# Designing a minibinder against a DUF4426 protein

An asparagine stands out on the strands that form this binding site, a polar side chain among leucines, valines and a methionine. The target is a DUF4426 domain-containing protein from Alteromonadales, and the binder is a helical minibinder of 78 residues. None of these binders was made or tested, and all structures and outcomes are computed.

Target sequence: MQRLLGILLCFLSFSASATDSDTLTVDRAVNADIELAFANDRDIEPTLSDFELLNYVIMSNEAGERYAVVTLKNQASGSRQLESKHLMALFANGERKQPSDFKLNFEANETQSLTISFGQNKFPILAINSNNRH

Starting binder: SEEEVEKKLEKILEEIEKEDPNFGQSLAFLLAAYEKGEKEEKEKALEALKQMRDFAKNRSKRKAKKLEKIIEILEEAQ

The two are predicted to dock like this:
Amino acid sequence: MQRLLGILLCFLSFSASATDSDTLTVDRAVNADIELAFANDRDIEPTLSDFELLNYVIMSNEAGERYAVVTLKNQASGSRQLESKHLMALFANGERKQPSDFKLNFEANETQSLTISFGQNKFPILAINSNNRH
Amino acid sequence: SEEEVEKKLEKILEEIEKEDPNFGQSLAFLLAAYEKGEKEEKEKALEALKQMRDFAKNRSKRKAKKLEKIIEILEEAQ
Repeated sequence: MQRLLGILLCFLSFSASATDSDTLTVDRAVNADIELAFANDRDIEPTLSDFELLNYVIMSNEAGERYAVVTLKNQASGSRQLESKHLMALFANGERKQPSDFKLNFEANETQSLTISFGQNKFPILAINSNNRH
Repeated sequence: SEEEVEKKLEKILEEIEKEDPNFGQSLAFLLAAYEKGEKEEKEKALEALKQMRDFAKNRSKRKAKKLEKIIEILEEAQ
């Protein structure tokens, strides 16, 4: 299957590095609307939004880059823009970080999946959450 | 054959990326993770694909069907 990996990386090569040490592997898949107990620490909660986090897949590589495939729904009746501030990862050492900067428009009630980066960290991601007003 | 498997997956991925580039990119990362991984890592990547398929079943029949086909191809190739 090295040819399939090479083909897929070439298909993505104009937007990502193709080295073996940079290739992501799956750490854990989470199928839950997980709400972490951030209630009493407003400085480390993600920004309140209309986005429901439906599931996520935690991924990493040997260089310690931390990624996730996330699936979210805009629960609002109007268009909303998902931004990095609307998500938070909890790391194994207790750190809480938002993803690297991104923006993505969602139409009313739309569900989308996307890959996001949490940067480099020697500790793995334990959980990801949003702060859903619904 | 291995070459037939690769061609089938590439075609499905191209179709997905045309309609939903972010979803397609996410699937490409998961497929690359499957290919790189050893037995246990392949199982985790396959579990992630199955979770996404199951979640898609009630939201987009088209996405769920394409995910099901990808999963069938990978399981048959094991």

Each step makes one or two replacements in the reference, meaning the best design so far. Target residues are always labelled as such, and all others belong to the binder.

## Step 1: F23→L

F23, in helix 2, only grazes target S113. I'd call F23→L a winner for predicted binding, and it enters the reference. Leucine makes the same faint contact, while Q51 gains a hydrogen bond to target N55 and R59 leaves target L54. The benefit is probably indirect, perhaps through how the helices pack.

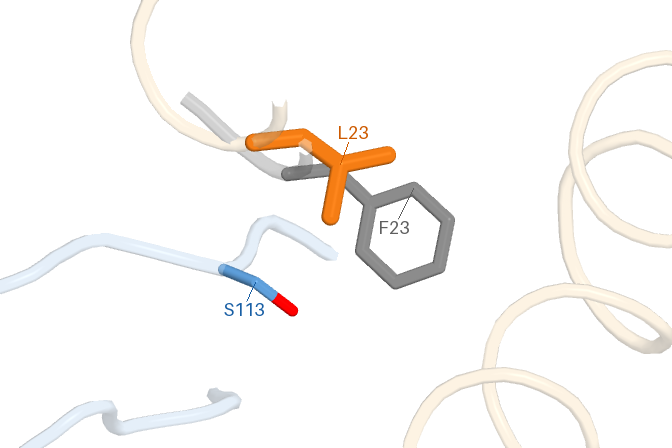
F23→L beside target S113, with the old side chain gray, the new one orange and target residues blue. These views use one predicted model apiece and draw its polar contacts as dashes; a bond that most other predictions lack is treated as absent in the text.

## Step 2: E6→L + E35→Q

E6, in helix 1, rests on target I7, and E35, in helix 2, on target L4. Predicted binding after E6→L + E35→Q is far worse than the reference's. L6 finds no lasting partner, Q35 merely brushes target L8, and the binder shifts. F29 leaves target M59 and Q51 loses its bond to target N55, which may explain the drop. Neither replacement can be singled out.

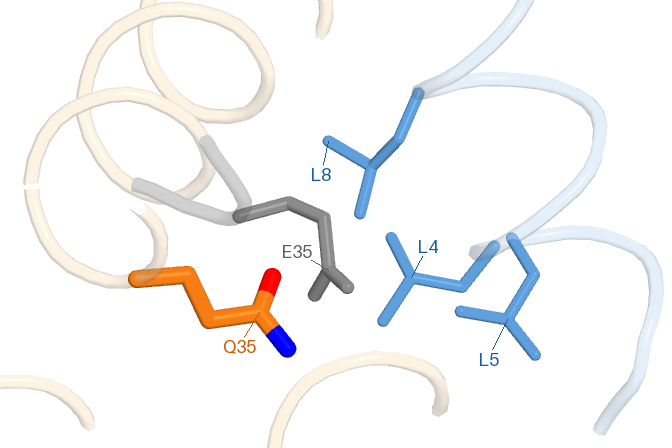
E35→Q near target L4, L5 and L8.

## Step 3: N22→K + R59→F

N22, in helix 2, lies against target L114, and loop residue R59 against target E110 and T111. This pair is predicted to hurt binding badly. K22 reaches target L104 and L114, and F59 meets target L54 and T111. The cost could come from putting a charge against leucines, or from losing a polar side chain in the loop.

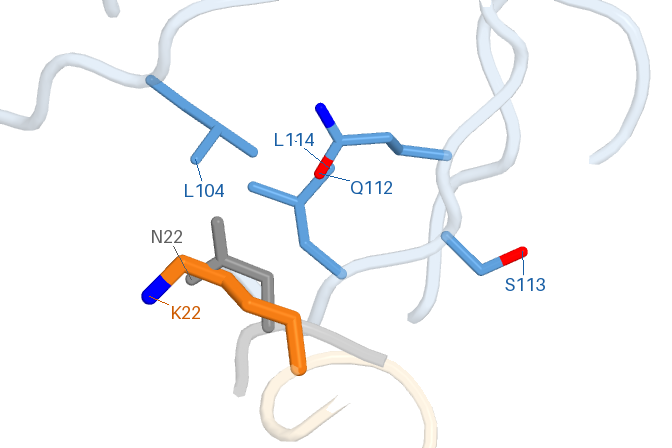
N22→K with target L104, Q112, S113 and L114.

## Step 4: Q51→N

Q51, in helix 3, touches target A29 and hydrogen-bonds to target N55. In the model, Q51→N strongly disfavors binding. Asparagine only skims target A29, N31 and N55, and F55 loses target N31, although F29 gains target F14. One carbon shorter, the amide apparently cannot keep the bond and offers little packing in exchange.

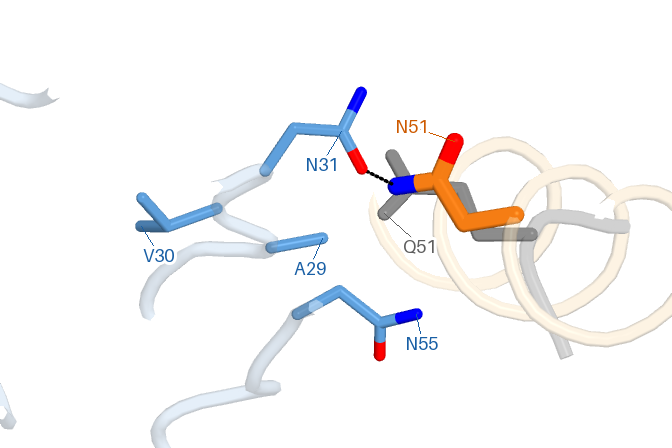
Q51→N with target A29, V30, N31 and N55.

## Step 5: K36→E

K36, in helix 2, hydrogen-bonds to the backbone of target D20 and T23 and leans on target T23 and T25. Computationally, the binder carrying K36→E binds less well than the reference. E36 touches target L8 and T23 but brings a negative charge close to target D20. Repulsion and the loss of a hydrogen-bond donor are the likely causes.

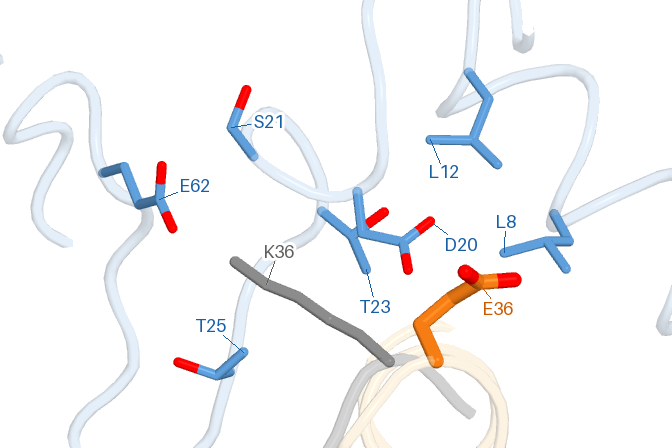
K36→E amid target residues including L8, D20, T23 and T25.

## Step 6: E41→Q

E41, in helix 3, has no stable contact with the target. Bottom line on E41→Q: predicted binding is about the same, and the reference stays. Q41 lightly brushes target T25 and V26, probably too peripheral a position for its charge to matter.

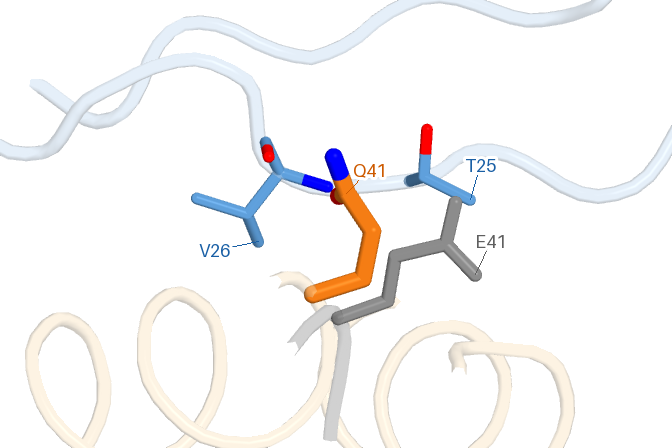
E41→Q near target T25 and V26.

## Step 7: A45→V

A45, in helix 3, is just within reach of target V26. I'd call A45→V a loser for predicted binding. Valine's contact is equally faint. L30 and R59 gain contacts, but F29 leaves target M59, and K36 loses its bond to target T23 and its packing against target T25. The added bulk may unsettle the surrounding interface.

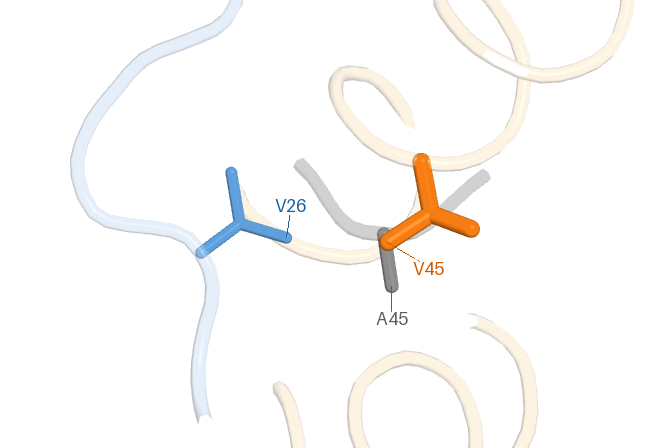
A45→V beside target V26.

## Step 8: Q51→V + F55→T

Q51 touches target A29 and bonds to target N55, while F55, a turn along helix 3, covers target N31, L54 and N55. Predicted binding after Q51→V + F55→T is better than the reference's, and both are carried forward.

V51 nestles against target A29, N31 and N55, and T55 keeps target L54 while hydrogen-bonding to target N55. Elsewhere, A48 gains target V26, R59 regains target L54, and E35 leaves target L4. The two positions seem to trade jobs, with valine supplying packing and the threonine hydroxyl taking over the polar contact. The credit belongs to the pair.

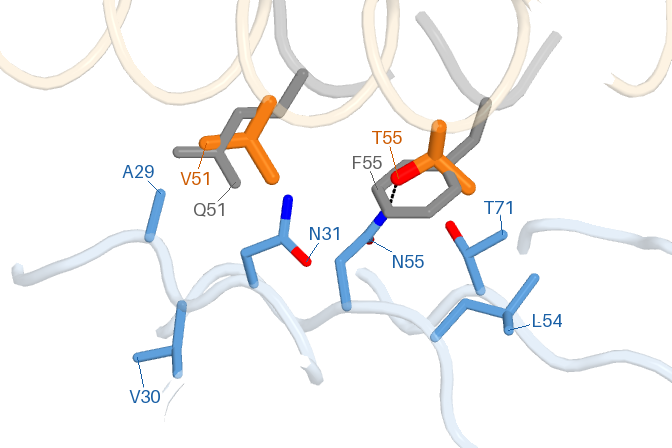
Q51→V + F55→T with target A29, V30, N31, L54, N55 and T71.

## Step 9: F29→V + K44→Y

F29, in helix 2, spans target L24, M59 and T115, and K44, in helix 3, rests on target V26. Together, these replacements are expected to hurt binding severely. V29 no longer reaches target T115, Y44 still meets only target V26, and V51 loses target N31. Valine probably underfills the ring's space, though the tyrosine may contribute to the drop.

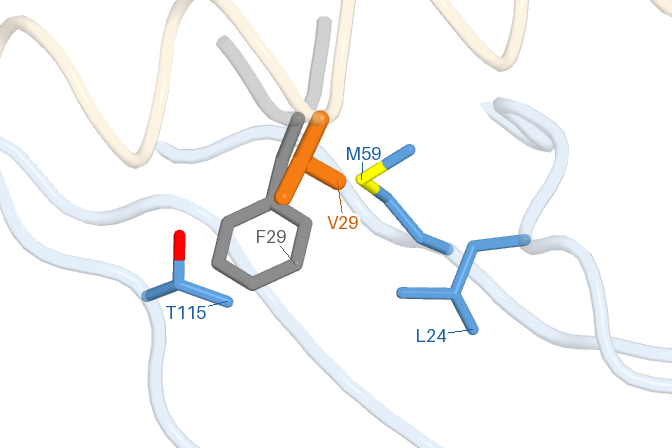
F29→V with target L24, M59 and T115.

## Step 10: S26→F + V51→H

S26, in helix 2, sits against target V69 and hydrogen-bonds to the backbone and side chain of target T115. V51 contacts target A29, N31 and N55. In the model, S26→F + V51→H strongly disfavors binding. No reliable pose emerges, so the new contacts are unknown. Phenylalanine cannot make serine's bonds and may not fit, but histidine could also be at fault.

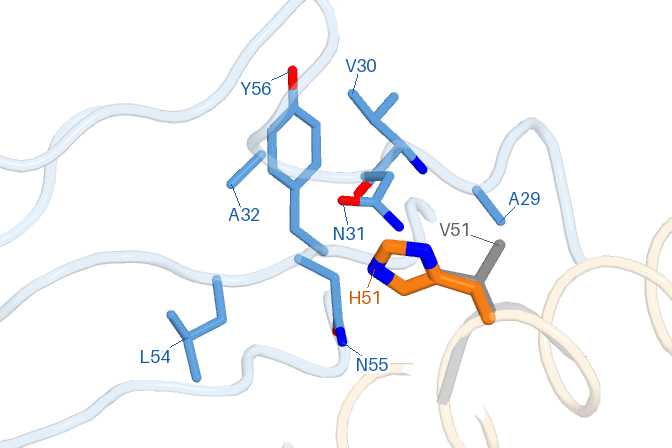
V51→H laid onto the reference pose, near target A29, N31, L54 and N55.

## Step 11: S26→F + V51→T

The starting contacts are again S26 with target V69 and T115, and V51 with target A29, N31 and N55. Computationally, this variant binds far less well than the reference, and its placement is again uncertain. Threonine resembles valine in shape, so suspicion falls on the shared S26→F, although it is not tried alone.

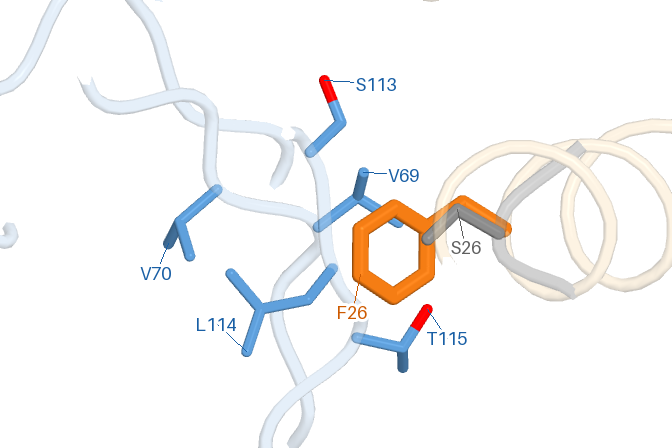
S26→F laid onto the reference pose, near target V69, S113, L114 and T115.

## Step 12: E41→Q + R59→K

E41 has no steady partner, while R59 lies on target L54 and T111. Bottom line on E41→Q + R59→K: predicted binding is essentially unaffected, and neither is kept. Q41 grazes target T25, and K59 holds target T111 but approaches the like charge of target K73. V51 loses target A29 and N31. The contacts do not explain why this costs so little.

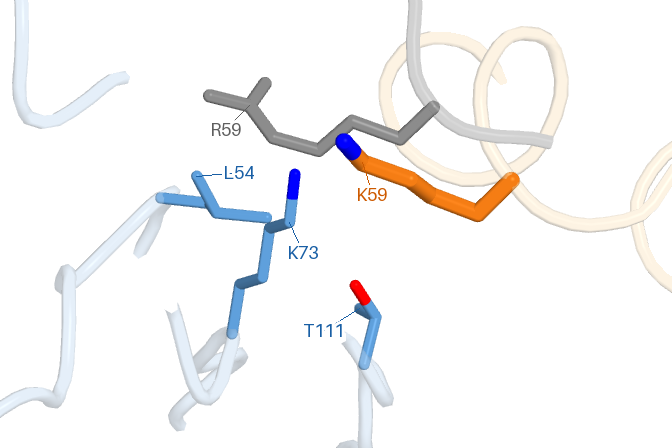
R59→K with target L54, K73 and T111.

## Step 13: A48→E + R59→Q

A48, in helix 3, touches target V26 and V57, and R59 touches target L54 and T111. I'd call A48→E + R59→Q neutral for predicted binding, so the reference stands. In a shifted pose, E48 hydrogen-bonds to target N55 and T71, and Q59 to the backbone of target T111. Packing lost at target D20, V26 and A29 may cancel these gains, as may the cost of stripping water from glutamate.

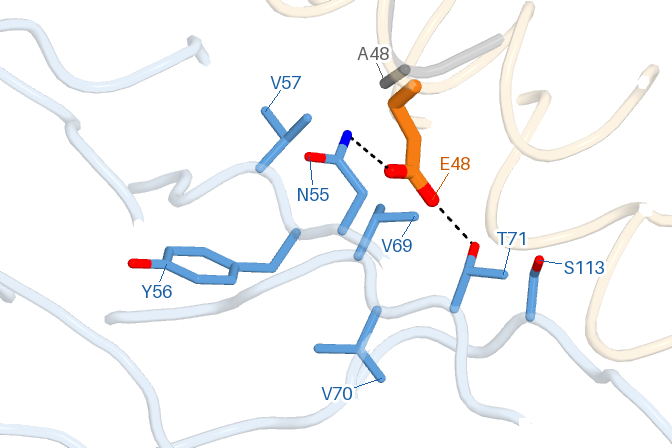
A48→E near target N55, V57, V69 and T71, with the old binder laid onto the new pose.

## Step 14: K36→H

K36 now touches target T23 and forms a salt bridge with target D20. Predicted binding after K36→H is worse than the reference's. H36 keeps only target T23, and the binder moves, with L30 gaining target V57 and V69 as A48 loses target V26 and V57. Shorter and mostly uncharged, histidine is probably a poor partner for the aspartate.

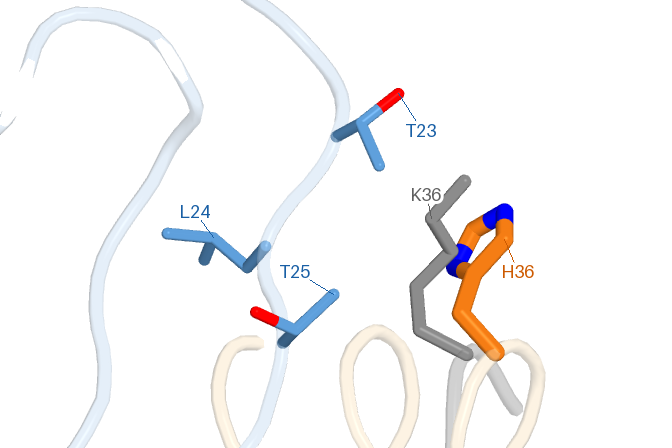
K36→H near target T23, L24 and T25, with the old binder laid onto the new pose.

## Step 15: V51→L

Consider V51→L, where valine fits against target A29, N31 and N55. It makes little difference to modelled binding, and valine stays. Leucine keeps those partners and adds target V30, while A48 loses target V26. There seems to be room for either aliphatic side chain.

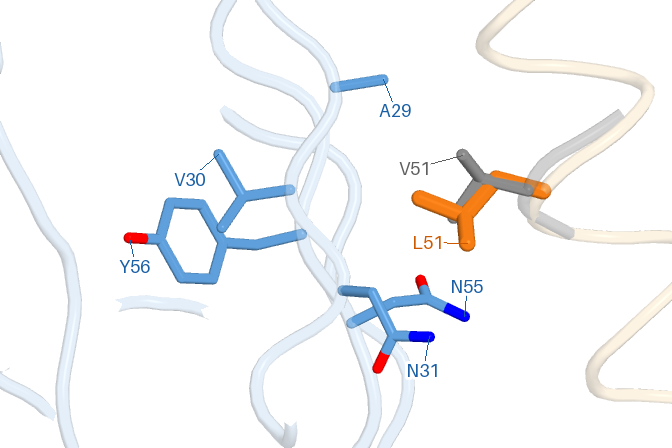
V51→L with target A29, V30, N31, N55 and Y56.

## Step 16: L23→G

L23 has only a glancing contact with target S113. In the model, L23→G strongly disfavors binding. Glycine has no steady partner and the pose changes. Some new contacts form, but N22 leaves target L114, L30 leaves target M59, and A33 leaves target T25. Glycine likely loosens helix 2, which carries much of the interface.

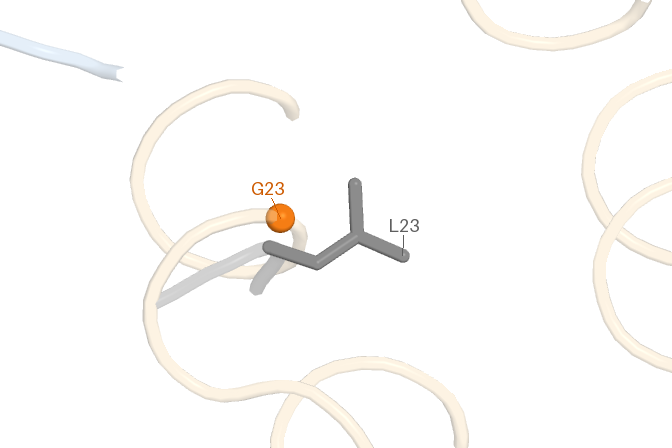
L23→G with the old binder laid onto the new pose and no target residue close enough to draw.

## Step 17: N22→L

N22 rests against target L114. Computationally, the binder carrying N22→L binds comparably to the reference, which is retained. L22 adds target L104, and R59 gains a hydrogen bond to target T111. Leucine suits these nonpolar neighbors, but the contacts do not explain the absence of a gain.

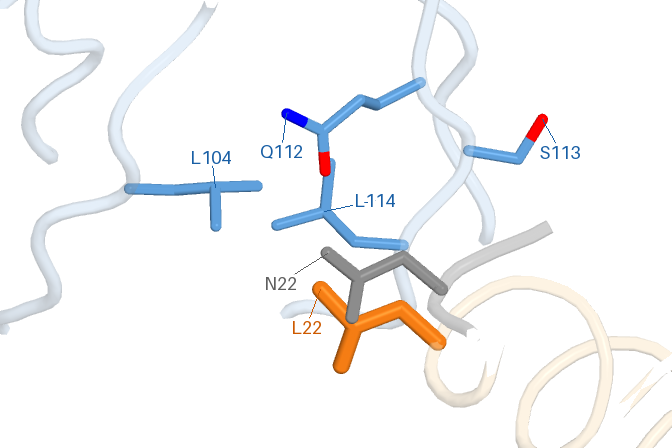
N22→L with target L104, Q112, S113 and L114.

## The resulting design and what the target wants

The best design carries F23→L + Q51→V + F55→T. It is predicted to bind far better than the starting binder, with a confidently modelled interface.

Final binder: SEEEVEKKLEKILEEIEKEDPNLGQSLAFLLAAYEKGEKEEKEKALEALKVMRDTAKNRSKRKAKKLEKIIEILEEAQ

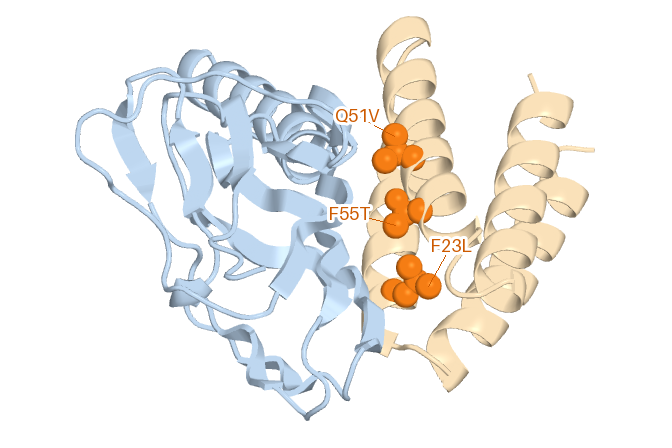
The final complex, with the target pale blue, the binder pale orange and the side chains of L23, V51 and T55 as orange spheres.

The predictions favor helices 2 and 3 lying against the target's strands. On helix 2, they favor a small hydrogen-bonding serine at 26 for target T115, a large hydrophobic ring at 29 for target L24 and M59, and a positive lysine at 36 for target D20. Leucine is preferred at 23, probably for structural support.

On helix 3, they favor valine or leucine at 51 together with threonine at 55, so that target N55 has both packing and a hydrogen-bond partner. L30, A48 and M52 cover the nonpolar patch of target V26, V57, M59 and V69. Position 41 tolerates glutamine, 22 tolerates leucine, and 59 accepts lysine or glutamine in the pairs tried.

The predictions disfavor glycine at 23, glutamate or histidine at 36, valine at 45 and asparagine at 51. Bulk at 26, a smaller side chain at 29, lysine at 22, phenylalanine at 59 and replacing E6 and E35 also look risky, though that evidence comes only from paired replacements.